Student: The target is a bacterial protein annotated as "pathogenicity locus", possibly just one domain of it. Its binding site is largely helical, with a few loop residues, and the binder is a nanobody.

The target sequence is: MPFSKEEKEALIELKGVGPTVIKRFEEIGIHSLEELKQYNAEDIAETVASMLNTTCWKNSPQAKSAINAAISLAKK

The starting nanobody is: EVQLLESGGGEVQPGGSLRLSCAASGFTLSNAINSWYRQAPGKQREWVSTILPSGRTSYAESVKGRFTISRDNAKNTLYLQMSSLRAEDTAVYYCATVVGLLIGGIQVPVEYWGQGTLVTVKP

Here is the predicted structure of the unmutated complex.
Amino acid sequence: MPFSKEEKEALIELKGVGPTVIKRFEEIGIHSLEELKQYNAEDIAETVASMLNTTCWKNSPQAKSAINAAISLAKK
Amino acid sequence: EVQLLESGGGEVQPGGSLRLSCAASGFTLSNAINSWYRQAPGKQREWVSTILPSGRTSYAESVKGRFTISRDNAKNTLYLQMSSLRAEDTAVYYCATVVGLLIGGIQVPVEYWGQGTLVTVKP
Repeated sequence: MPFSKEEKEALIELKGVGPTVIKRFEEIGIHSLEELKQYNAEDIAETVASMLNTTCWKNSPQAKSAINAAISLAKK
Repeated sequence: EVQLLESGGGEVQPGGSLRLSCAASGFTLSNAINSWYRQAPGKQREWVSTILPSGRTSYAESVKGRFTISRDNAKNTLYLQMSSLRAEDTAVYYCATVVGLLIGGIQVPVEYWGQGTLVTVKP
């Protein structure tokens, strides 16, 4: 259920979006750009904080910027 | 032990309706990301709908306006109300959930899947 090779290749080109960000999306159940585009960055950051008991993404402007870039790609 | 048990599938005429249920045990659905997926014969599994812990819902374009995801927290059960069914909706429908579990004092995301329930829309 991971992102497709083509989707991963598109995502990895974005500033701040590396294998760790992509893996985190997959860990919280986002497996495609169609799924990803339905979120906003705050939903993702808050879900990670609530579900995984960590605020690393919630408190990181760099993480939120990367998440926003990924969502923008998914909407194109 | 975590279990997801789907039910409610069956045969229906085009334009008909069905409600799928996914009874969860071993965790609380309202703390998890809950989704429905489907897989038609010979095709890849595709995402259908998601409900977040906040209650926010989302849908694949192919089902928007026809399907409604909901959650009954008292019964710990996820639902998919399907209306205006078409032949292309014929598939095995799976509920899936991602929940944070404490393992050794650390919250770990764990993904669970049901065994699926068959929906057949007759021509």

How do they meet?

Tutor: All the structures and binding changes here come from computation, not measurement. Numbering runs sequentially along each chain, without an antibody scheme. The nanobody's binding loops CDR1 and CDR3 cover the target's hydrophobic I28, M51 and L52. CDR2 faces target Q38, Y39 and D43, while the framework meets target M1, H31, E34 and E35. Each variant is built on the best design so far, the baseline, and compared with it.

Student: Is S58A, in CDR2, predicted to improve on the starting design?

Tutor: Yes, it is a large predicted improvement and becomes the baseline. Serine rests against target Q38, whereas alanine touches both Q38 and Y39. Binder T50 gains a hydrogen bond to target E35 as binder Y37 loses one, and several packing contacts shift. A small nonpolar side chain probably lets CDR2 settle more snugly.

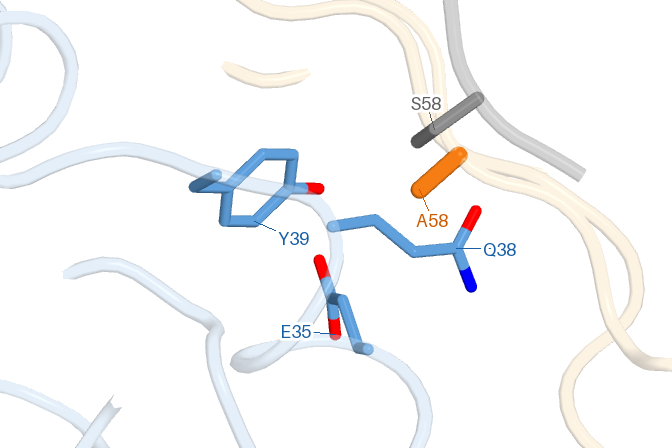
S58A is shown beside target E35, Q38 and Y39, with the old side chain gray, the new one orange and target residues blue. Throughout, dashed lines are the polar contacts of just the one model drawn; the discussion ignores those that don't recur across predictions.

Student: Does the variant with V98I and P109L, both in CDR3, lose or gain affinity?

Tutor: It gains predicted affinity, and both swaps carry forward. Binder I98 touches target I28 and M51, as valine does. Binder L109 keeps proline's contacts with target E27 and L52 and adds I28 and M51. Fuller coverage of the hydrophobic patch is a likely reason, though neither swap can take the credit alone.

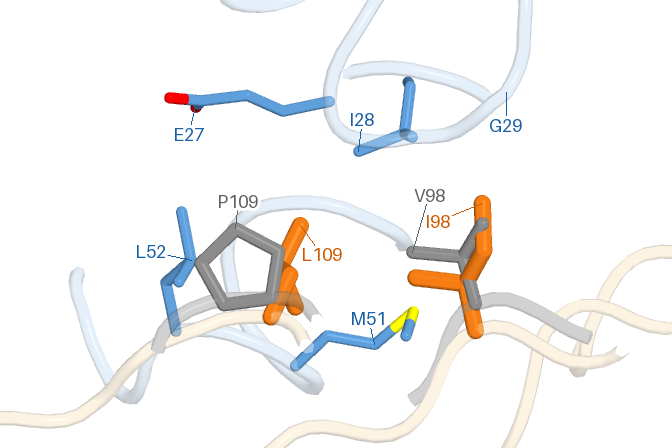
V98I and P109L are shown with target E27, I28, M51 and L52.

Student: Tell me whether A58S, restoring the CDR2 serine, raises, lowers or preserves binding.

Tutor: It lowers predicted binding sharply, so alanine stays. Serine trades packing against target Y39 for a hydrogen bond to it. Binder K64 gains a bond to target Q38, but those from binder T50 to target E35 and from the binder's Y59 backbone to Q38 disappear. The new bonds apparently fail to repay the disturbance around them.

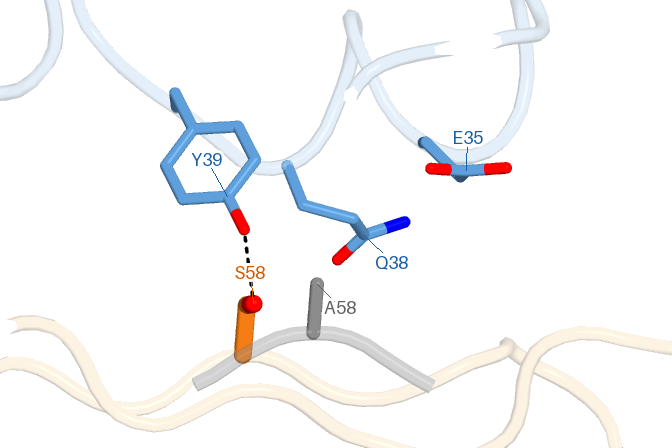
A58S is shown near target E35, Q38 and Y39.

Student: What's the binding outcome of G100M, in CDR3?

Tutor: A large predicted reduction. Methionine, like glycine, only grazes target M51. Meanwhile binder I98 loses its contact with M51, and binder Q107 loses its bond to the M51 backbone and its packing against target L52, bonding to target N53 instead. Glycine may permit a loop shape that positions these neighbours.

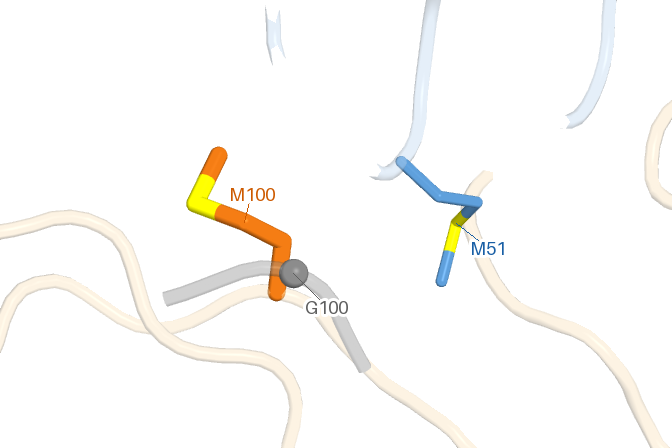
G100M is shown next to target M51.

Student: Is I33V in CDR1, together with Q107I in CDR3, an improvement on the baseline?

Tutor: No, the prediction is roughly equal, and neither is kept. Binder I33 reaches target I28, T47 and M51, while the shorter valine reaches only M51. Binder I107 still lies against target L52 and N53 but lacks glutamine's bond to the M51 backbone. The swaps may each matter little, or they may offset each other.

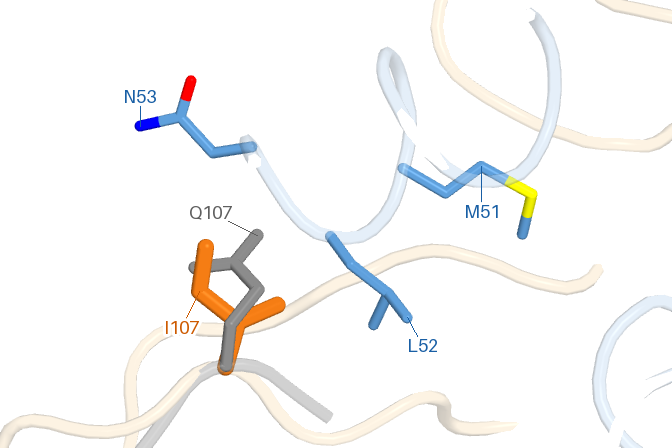
Q107I is shown with target M51, L52 and N53.

Student: Does pairing I33E in CDR1 with Y59F in CDR2 lose or gain affinity?

Tutor: It is predicted to lose a great deal. The variant has no reliable placement on the target, so its contacts are unknown. In the baseline, binder I33 sits against target I28, T47 and M51, where burying a charge could be costly. Binder Y59 bonds to target Q38 through its backbone, which phenylalanine shares. That makes glutamate the likelier culprit, without proving it.

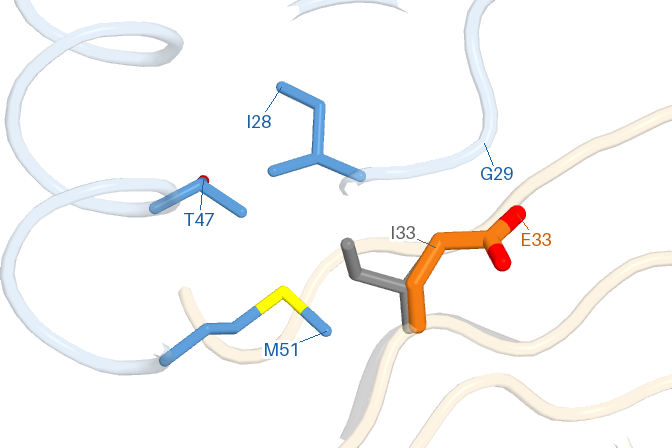
I33E is shown with target I28, G29, T47 and M51.

Student: Do L52R in CDR2 and L109I in CDR3 together raise, lower or preserve binding?

Tutor: They lower it greatly in the prediction, again leaving no trustworthy bound structure. In the baseline, binder L52 touches target Y39, and binder L109 touches target E27, I28, M51 and L52. Adding charge at one site and moving the side chain's branch at the other could each upset packing, but their effects can't be separated.

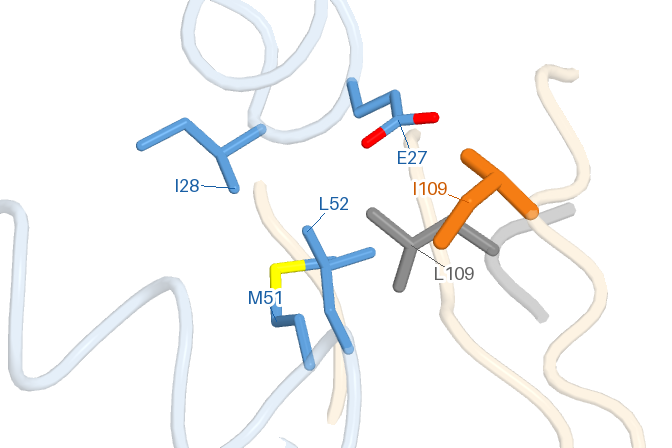
L109I is shown with target E27, I28, M51 and L52.

Student: What's the outcome of Q107L alone, in CDR3?

Tutor: A reduction in predicted binding. Leucine keeps the contacts with target L52 and N53 but cannot make glutamine's bond to the target's M51 backbone. The bond from binder T50 to target E35 also goes. Glutamine's bond may help, though the variant with Q107I and I33V lacks it at no net cost, so it doesn't look essential.

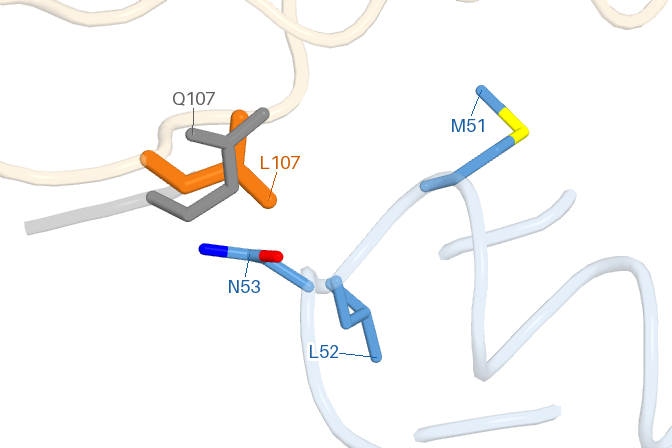
Q107L is shown beside target M51, L52 and N53.

Student: Is I33V in CDR1 with E111R in CDR3 predicted to beat the baseline?

Tutor: Yes, it is a predicted improvement, and both swaps are kept. Valine again holds on to target M51 while giving up I28 and T47. Binder E111 has no steady contact in the baseline, and arginine only brushes target G29 and H31, so the contacts don't explain the gain. A positive charge might suit this acidic site, but E111R isn't tested alone.

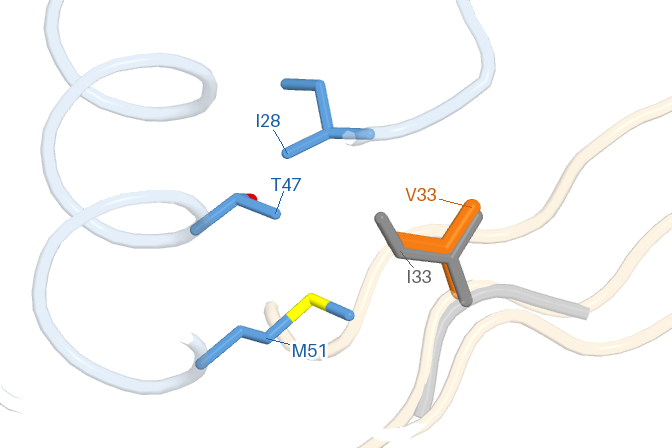
I33V is shown with target I28, T47 and M51.

Student: Does the CDR2 variant with T50Y and A58T gain or lose affinity?

Tutor: It loses heavily in predicted affinity, and no dependable binding arrangement emerges. In the baseline, binder T50 lightly touches target E35 and Y39, and binder A58 fits against target Q38 and Y39. Both replacements are bulkier, so crowding is plausible, from either or both.

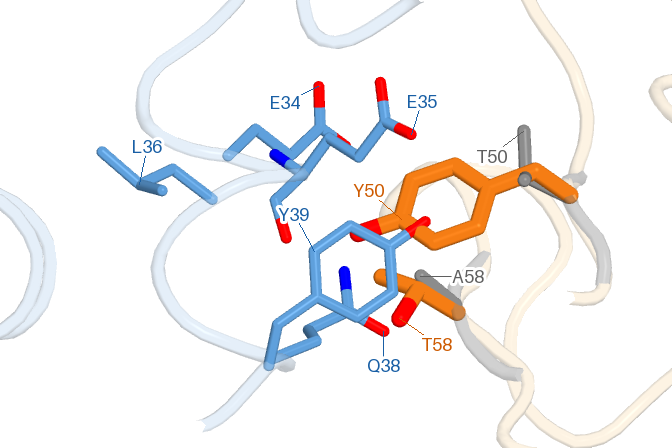
T50Y and A58T are shown near target E35, Q38 and Y39, with the variant laid onto the earlier design's pose.

Student: Tell me whether P53Q in CDR2, plus I98T in CDR3, raises, lowers or preserves binding.

Tutor: The pair lowers computed binding. Binder P53 leans on target T47, whereas glutamine bonds to target S50 and touches M51. Binder T98 keeps isoleucine's contact with target M51 but loses I28. Both swaps put polar groups in place of nonpolar packing, and the new hydrogen bond seems not to compensate.

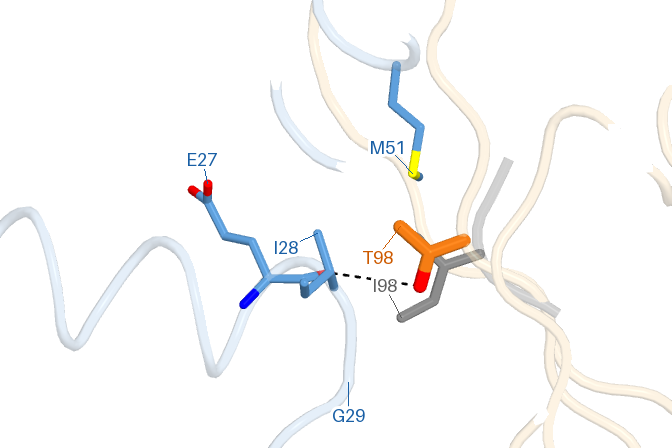
I98T is shown with target E27, I28, G29 and M51.

Student: What happens to binding with L52R and R56L, both in CDR2?

Tutor: A large reduction is predicted. Binder R52 keeps leucine's contact with target Y39 and adds a salt bridge to D43 and a hydrogen bond to T47. However, replacing binder R56 removes its own packing against Y39 and its salt bridge to D43, and binder P53 comes off T47. An arginine at 52 apparently can't stand in for one at 56, even with the same partner.

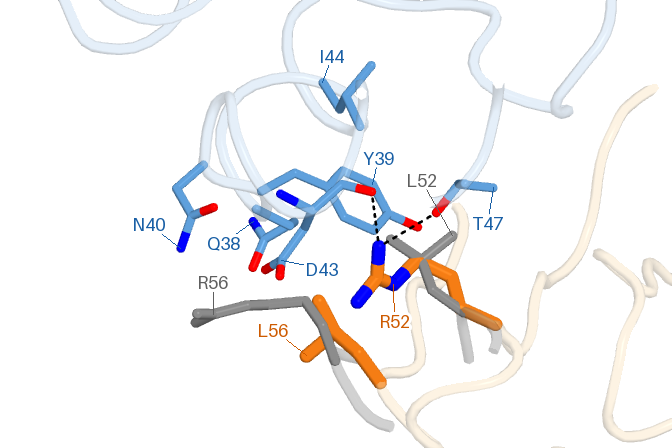
L52R and R56L are shown with target Y39, N40, D43 and T47.

Student: Is S54N, in CDR2, an improvement on the baseline?

Tutor: Yes, it is predicted to bind better, and it becomes the baseline. Serine and asparagine both hydrogen-bond to target D43, so the contacts alone don't account for the difference. The longer amide may meet the carboxylate with better geometry.

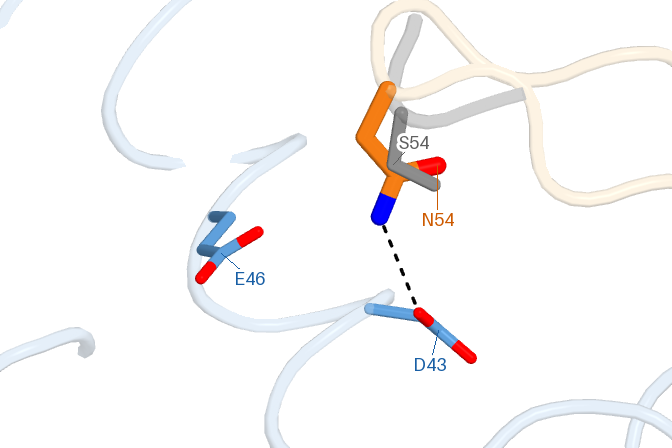
S54N is shown beside target D43 and E46.

Student: Does L109H, in CDR3, lose or gain affinity?

Tutor: It loses predicted affinity. In this baseline, leucine touches target E27, M51 and L52, and histidine touches the same residues. The difference presumably lies in chemistry or shape, with a flat, polar ring matching methionine and leucine less well than an aliphatic chain does.

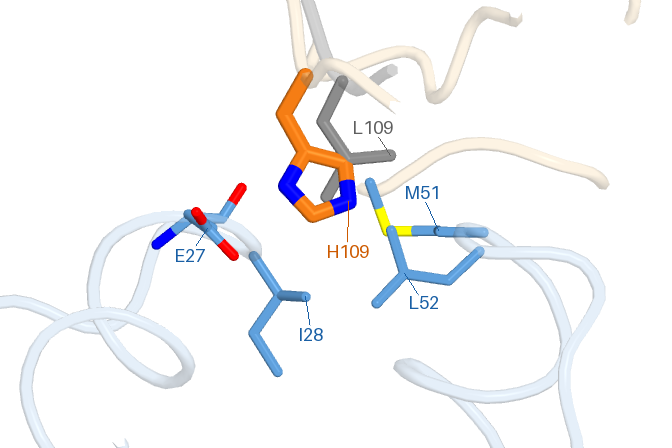
L109H is shown with target E27, I28, M51 and L52.

Student: Does L109E, at the same position, raise, lower or preserve binding?

Tutor: It lowers modelled binding. Glutamate still touches target E27 and L52, but it loses M51 and brings a negative charge close to that of E27. Repulsion and reduced hydrophobic contact probably both contribute. Taken with histidine, this suggests that the position prefers a nonpolar side chain.

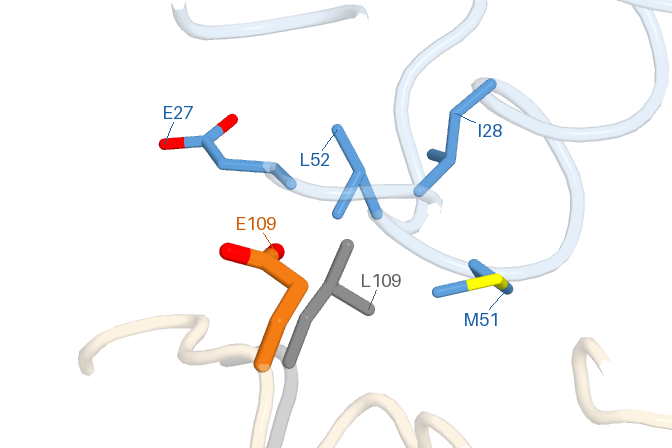
L109E is shown among target E27, I28, M51 and L52.

Student: What's the binding outcome of Y59K, in CDR2?

Tutor: No meaningful shift is predicted, so tyrosine stays. Either residue bonds to target Q38 through its own backbone. That contact needs no particular side chain, which likely explains why such a different residue is tolerated.

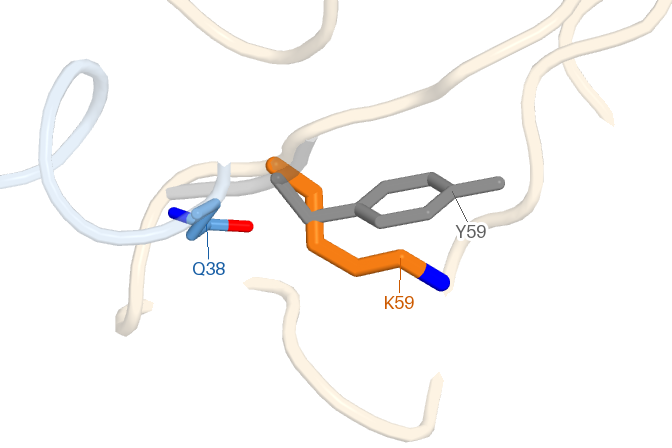
Y59K is shown next to target Q38.

Student: Is the CDR3 variant with L109K and R111L expected to improve on the baseline?

Tutor: No, it is a predicted step backward. Binder K109 keeps contact with target E27 but loses target M51 and L52. Binder L111 makes no steady contact, where arginine skims target G29. Lost hydrophobic packing would fit the histidine and glutamate results, although removing the arginine may also count.

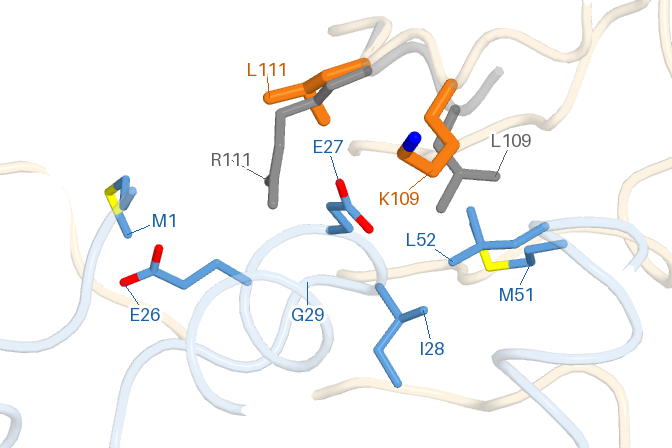
L109K and R111L are shown with target E27, G29, M51 and L52.

Student: Does P53Y, in CDR2, gain or lose affinity?

Tutor: It loses a lot of predicted affinity. Tyrosine keeps proline's contact with target T47 and adds E46, so the contacts offer no clear reason. Proline may hold the CDR2 turn in a useful shape, or the space may favor a compact residue. Either would also fit the setback in the variant containing P53Q.

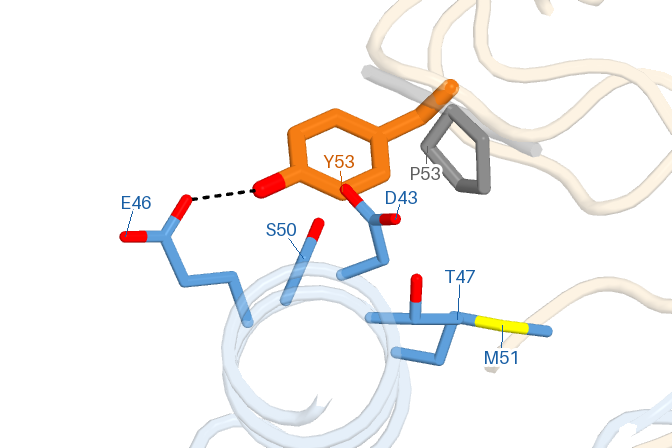
P53Y is shown with target D43, E46, T47, S50 and M51.

Student: On the present baseline, does A58S in CDR2 raise, lower or preserve binding?

Tutor: It lowers predicted binding, so alanine remains. This time serine keeps the packing against target Q38 and Y39 and adds a hydrogen bond to Y39, while binder V33 picks up target I28. Yet binder T50 again loses its bond to target E35. That recurring loss suggests the hydroxyl disturbs how the neighbouring residues sit.

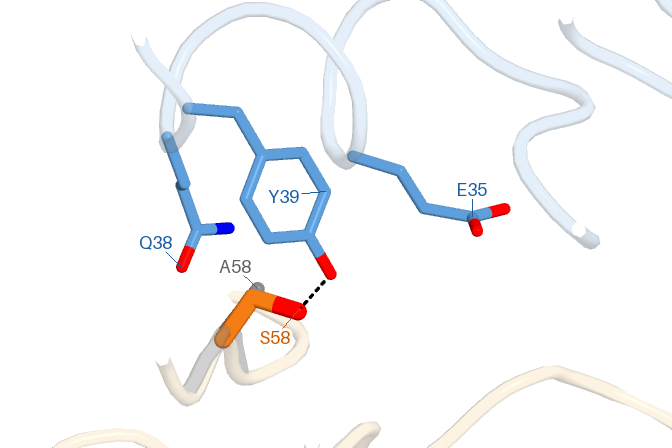
A58S is shown beside target E35, Q38 and Y39.

Student: Which design is best overall?

Tutor: The one carrying I33V, S54N, S58A, V98I, P109L and E111R. It is predicted to bind far better than the start, and its interface is modelled with confidence.

Its sequence is: EVQLLESGGGEVQPGGSLRLSCAASGFTLSNAVNSWYRQAPGKQREWVSTILPNGRTAYAESVKGRFTISRDNAKNTLYLQMSSLRAEDTAVYYCATIVGLLIGGIQVLVRYWGQGTLVTVKP

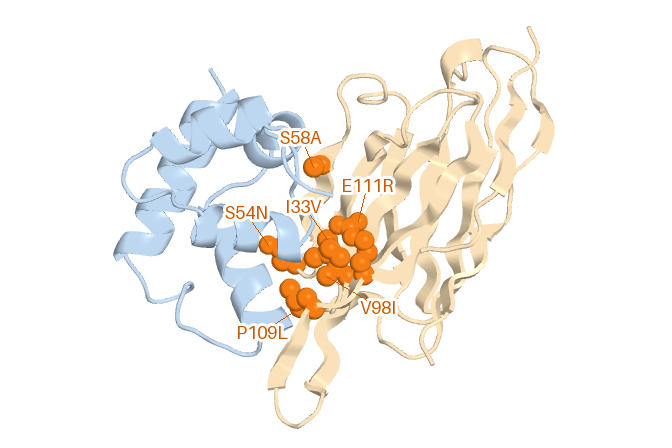
The final complex is shown with the target pale blue, the binder pale orange and the side chains that differ from the start as orange spheres.

Student: What does this target want from a binder?

Tutor: The predictions favor nonpolar cover over target I28, M51 and L52, supplied by binder V33, I98 and L109. Beside these, they favor glycine at binder position 100 and a glutamine at 107 that reaches the target's backbone. Arginine at 111 is supported only in combination with V33.

Along target Q38, Y39, D43 and T47, they favor a closely fitted CDR2, with a small alanine at 58, leucine at 52 and proline at 53. Target D43 takes a hydrogen bond from binder N54 and a salt bridge from binder R56. Binder Y37, W47 and T50 complete the interface around target H31, E34 and E35, while binder position 59 contributes through its backbone and tolerates lysine.

The predictions disfavor polar or charged residues at binder position 109, serine at 58, and bulky replacements at 53 or 100. With less certainty, because the swaps come in pairs, they also disfavor charge at 33 or 52, a polar residue at 98, extra bulk at 50 and 58, and the loss of R56. An added hydrogen bond seems worth little here when it costs the contacts around it.